Design review of a minibinder against an ImmA/IrrE family metallo-endopeptidase

The target was an ImmA/IrrE family metallo-endopeptidase from a Gammaproteobacteria bacterium.

Target sequence: MVSAQATHQVEEIADPSLPDIAAVHFEPGRTPVILYNPILCRQAGPALCEFYRQHEYGHIELQHYKRDDLTAREKESEADRWAARHAPLAAVMAAYRFFSSGGGTTPVHGNSQERAARLLTRTEKIQVARSPLAISARAL

Starting binder sequence: MTEEEIRRMSPEELARAALRLFPADPDGGRDLFELFVERMGDTLPDLVDFTEDEMAAFLRIYLARNA

Every structure described here, and every gain, loss or tie, was computed rather than measured.

Trial 1 made the swaps P45I, R65F and A67L in the starting design, the initial reference, and scored far below it. The binder's loop residue P45 had rested on target L89 and A90, while A67 only grazed target R122. Binder R65, in helix 4, had hydrogen bonded to the target backbone at A84, R85 and A87, which a phenylalanine side chain cannot do. The variant could not be placed reliably on the target, and the three effects could not be separated.

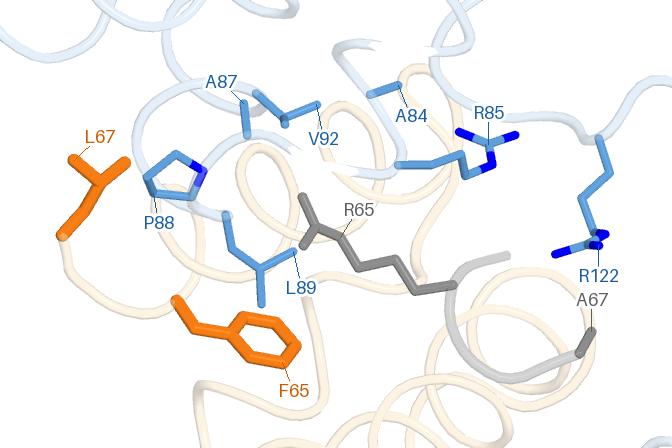
R65F and A67L are laid onto the earlier pose near target A84, R85, A87 and R122, with old side chains gray, new ones orange and target residues blue. Dashes in these pictures mark polar contacts in a single prediction; the description keeps to bonds found in a majority of the models.

Trial 2 combined R30K and D42E, and scored above the reference. Binder position 30, in helix 3, had no lasting contact with either side chain. At loop position 42, the longer glutamate just reached target L89, where aspartate had made no steady contact. Binder A57 also lost its packing against target L120. These small differences did not clearly explain the gain. Both swaps entered the reference.

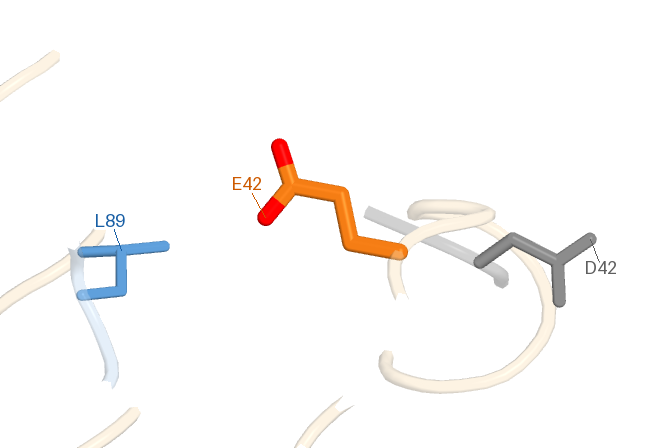
D42E is shown beside target L89.

Trial 3 made R65F alone, and the result was expected to be a far weaker binder. In the reference, the arginine lay against target R85 and L89 and hydrogen bonded to the backbone of A84 and A87. With phenylalanine, no dependable binding pose emerged. This swap was therefore damaging by itself, probably because a rigid, nonpolar ring cannot replace a flexible side chain that donates hydrogen bonds to carbonyls at the end of a target helix.

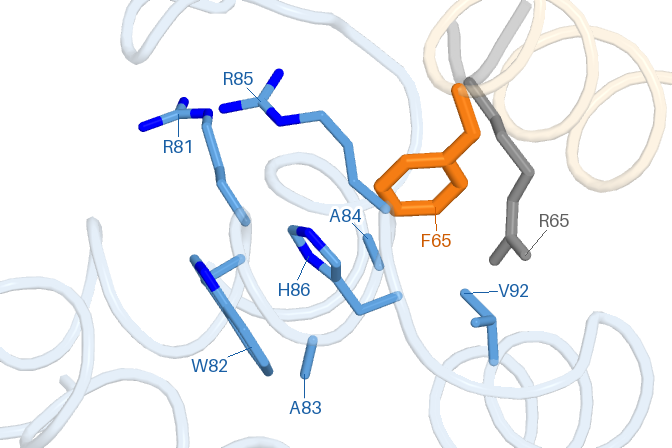
R65F is laid onto the earlier pose among target A84, R85, H86 and V92.

In trial 4, A56D, R60N and R65G together scored far below the reference. All three lay in binder helix 4. A56 had nestled against target P132 and L133, and R60 had touched target L120 while hydrogen bonding to the backbone of P132 and I135. The swaps put a charge beside nonpolar residues, shortened one arginine's reach and removed the other's side chain. Any of these could have contributed, and the modelled complex was too uncertain to show new contacts.

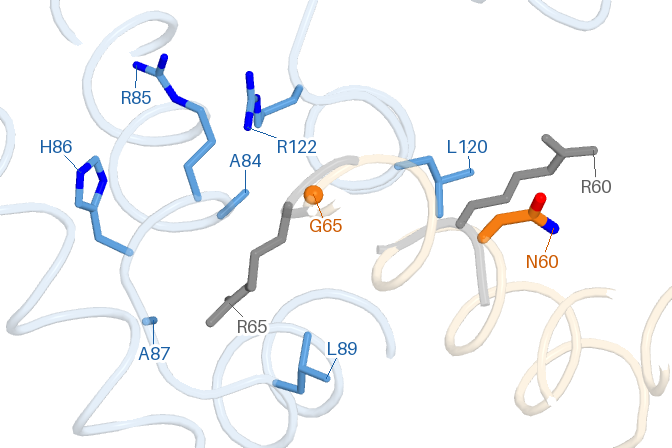
R65G and R60N appear with target A84, R85, A87, L89 and L120.

Trial 5 paired F50D with A57E, giving what was expected to be a much weaker binder. The binder's loop residue F50 had covered target M93 and R97, and A57 in helix 4 had sat against target Y96 and P132. No convincing pose was found afterward. Losing the aromatic ring or crowding a charged side chain into alanine's space could each explain this, and the nearby positive charge of target R97 was evidently not enough to compensate.

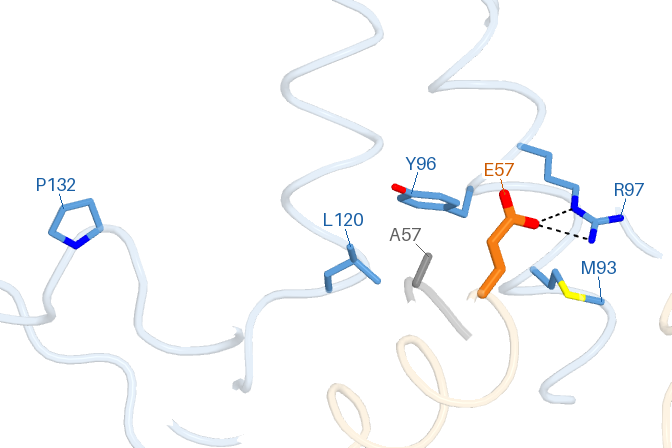
A57E is shown among target M93, Y96, R97, L120 and P132.

The single swap R65D, in trial 6, scored far below the reference. The binder adopted a different pose, in which D65 still touched target R85 and formed a salt bridge with target R122. Gone were arginine's hydrogen bonds to the target backbone at A84 and A87 and its contact with L89. Like phenylalanine, a charged aspartate has no donor to offer those carbonyls, and the new ion pair apparently could not stand in for them.

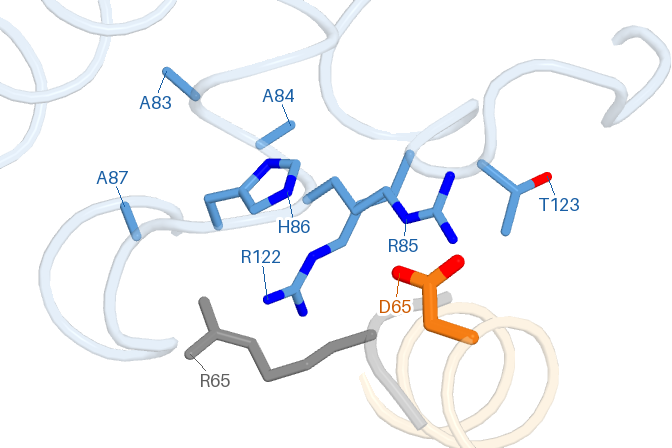
R65D appears with target A84, R85, A87 and R122.

Trial 7 introduced A56R, Y62M and R65G, and scored far below the reference. Within binder helix 4, a bulky arginine replaced the alanine facing target P132 and L133, and methionine replaced a tyrosine that only brushed target L89. Glycine removed R65's hydrogen bonding group and may also have loosened the helix. The variant had no trustworthy pose. Losing R65 was a plausible cause, so little could be concluded about the other two swaps.

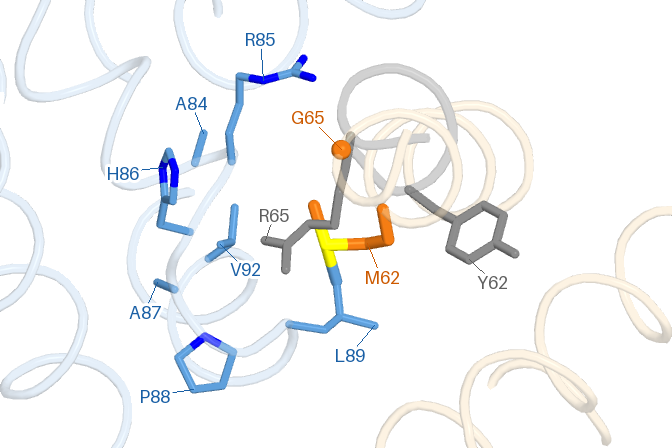
R65G and Y62M are shown near target A84, R85, A87 and L89.

Trial 8 made F58L, and the variant was expected to be a stronger binder. Leucine, in helix 4, kept the contacts that phenylalanine had made with target L89 and M93. Elsewhere, binder M40 and E42 settled against L89, and E42 gained a hydrogen bond to its backbone. The smaller hydrophobic side chain may have let neighboring parts of the binder close around that target leucine. This variant became the reference.

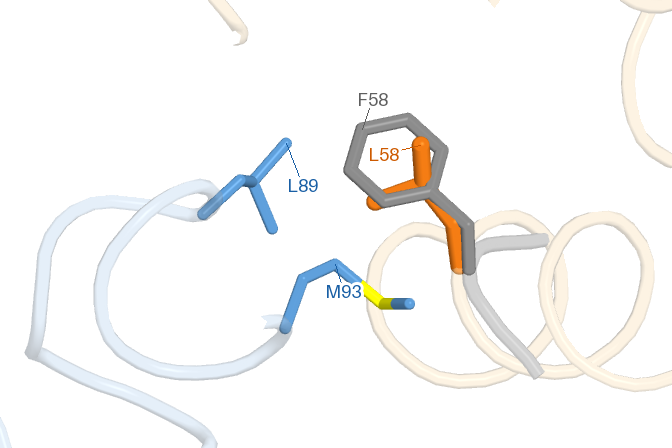
F58L is shown with target L89 and M93.

With E42D and I61L, trial 9 scored far below the new reference. The shorter aspartate in the binder's loop lost both its hydrogen bond and its packing with target L89. In helix 4, leucine kept isoleucine's contact with target V92 but traded L120 for A84 and L89. Binder M40 and L44 also came off L89, and binder F22 off target L133, although binder P45 and A57 gained contacts with target A90 and L120, respectively. A looser enclosure of L89 was a possible cause, but neither swap was tested alone.

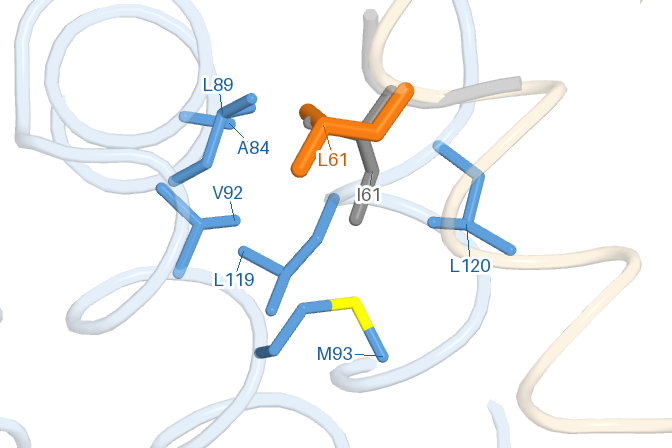
I61L appears among target A84, L89, V92 and L120.

Trial 10 coupled I61D with R65N and was expected to yield a far weaker binder. Binder I61 had filled a hydrophobic spot on target V92 and L120, where burying a carboxylate would probably be costly. Asparagine at 65 can donate hydrogen bonds, but may have been too short to reach the target backbone at A84 and A87. Both readings remained inferences, since the binder's placement was unresolved.

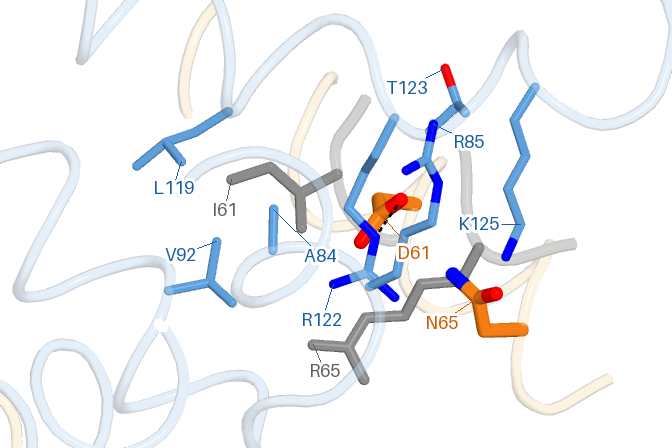
R65N and I61D are shown with target A84, R85, V92 and R122.

Trial 11 brought in E34L and T43P, and scored above the reference. Binder position 34, in helix 3, made no regular contact before or after, and loop position 43 only skimmed target A90 in both designs. Binder P45 took over from L44 against A90, while binder R60 lost its hydrogen bond to the backbone of target I135. Proline may have stiffened the loop usefully, though the contacts gave no clear explanation. Both swaps were carried forward.

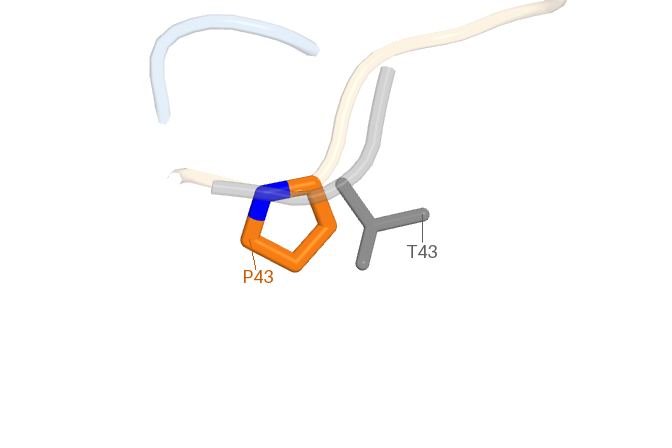
T43P is shown with no target residue close enough to be drawn.

The pair I61F and R65Q, in trial 12, scored far below the reference. Phenylalanine kept binder position 61 hydrophobic but may have been too bulky for the space at target V92 and L120. Glutamine kept position 65 polar but lacked the length and charge that arginine had brought to the target backbone at A84 and A87. No credible complex was obtained, and each swap's share of the loss was unknown.

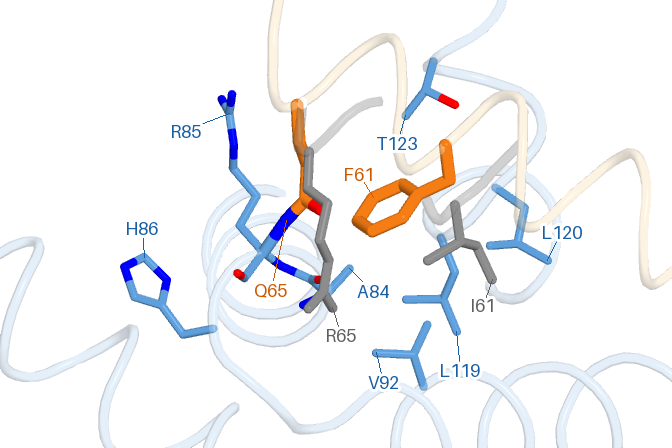
I61F and R65Q appear near target A84, R85, V92 and L120.

Trial 13 made D31T, which scored about level with the reference. Neither side chain at this helix 3 position engaged the target consistently, which fit the neutral result. Binder A57 lost contact with target P132, and binder A67 with target R122, at no evident cost. The reference stayed as it was.

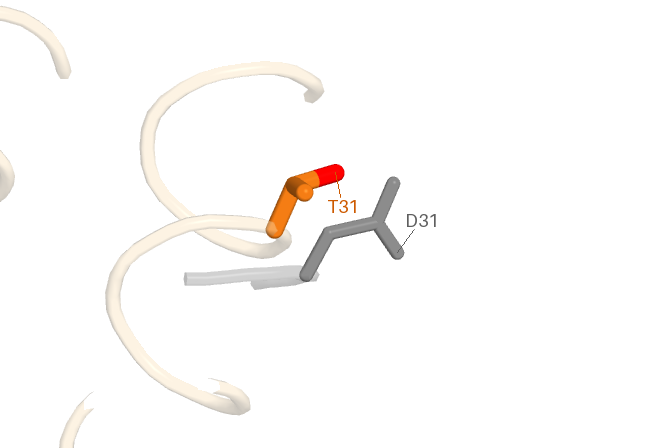
D31T is shown without target residues, as none lies near enough to draw.

In trial 14, A57Q and A67S produced what was expected to be a much weaker binder. Glutamine in helix 4 left alanine's site on target Y96 and P132 for L120, and the terminal serine did not hold alanine's contact with target R122. The pose shifted, taking binder L44 and R65 off target L89 and binder P45 off target A90. Binder F36 reached L89 and R65 gained a hydrogen bond to the backbone of target R85, but these did not make up the difference. Since the R122 contact had vanished harmlessly in trial 13, crowding at 57 seemed the likelier cause.

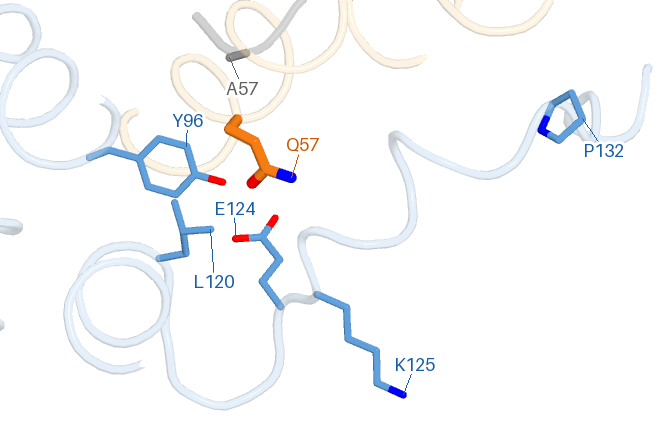
A57Q is shown with target Y96, L120 and P132.

Trial 15 tested R16Y and scored about the same as the reference. The arginine, in binder helix 2, had hydrogen bonded to the backbone of target A139, whereas tyrosine found no stable partner. That bond, near the end of the target chain, apparently contributed little. The swap was not kept.

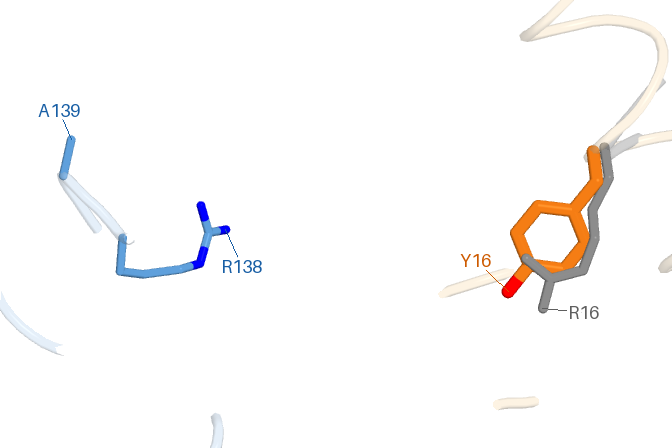
R16Y appears beside target R138 and A139.

Trial 16 combined R20A, D31T and L44I, and scored above the reference. Alanine in binder helix 2 gave up arginine's contact with target L140, and position 31 again had no steady partner. In the loop, isoleucine lay against target L89 as leucine had. Its different branching may have suited that site, but the contacts did not explain the gain, and only D31T had been tried alone, with a neutral result. All three swaps were kept.

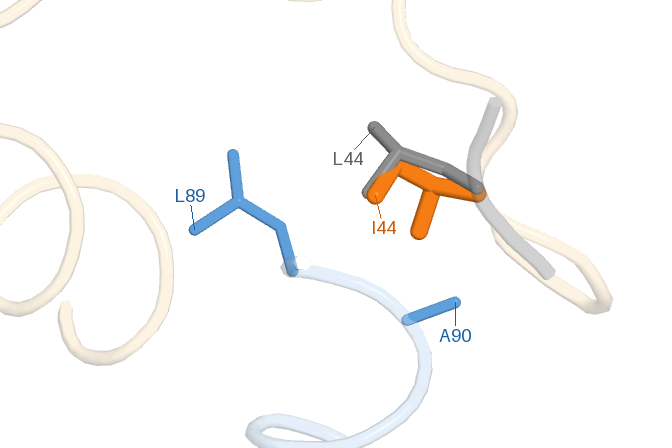
L44I is shown beside target L89 and A90.

The design from trial 16 was the best overall. It carried R20A, R30K, D31T, E34L, D42E, T43P, L44I and F58L, scored far above the starting design, and had a confidently predicted interface.

Final binder sequence: MTEEEIRRMSPEELARAALALFPADPDGGKTLFLLFVERMGEPIPDLVDFTEDEMAALLRIYLARNA

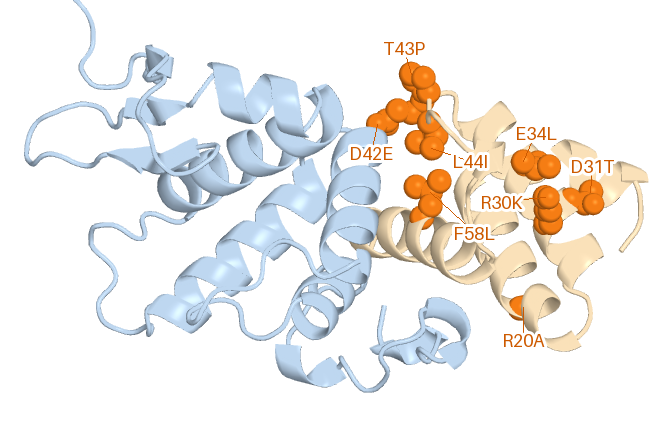
The whole final complex is shown with the target pale blue, the binder pale orange and side chains that differ from the start as orange spheres.

The predictions favored an interface carried by binder helix 4, with arginine at 65 reaching the target backbone at A84 and A87. Every variant lacking it scored far below its reference, including two single swaps. They also favored leucine over phenylalanine at 58, against target L89 and M93. Support for isoleucine at 61 on target V92 and L120, small alanines at 56 and 57 near target P132, arginine at 60 on the target backbone at P132 and I135, and phenylalanine at 50 on target M93 and R97 came only from combined swaps. Binder D53 hydrogen bonded to target S131 and binder E54 formed a salt bridge with target R97, but neither was varied.

Around target L89, the predictions favored a close hydrophobic collar that included binder M40 and I44, with a glutamate at 42 long enough to reach the backbone and P45 resting on the adjacent target A90. The changes they argued against were replacing R65 and, less certainly, enlarging A57, reshaping I61 or putting charges on the binder's nonpolar contact face.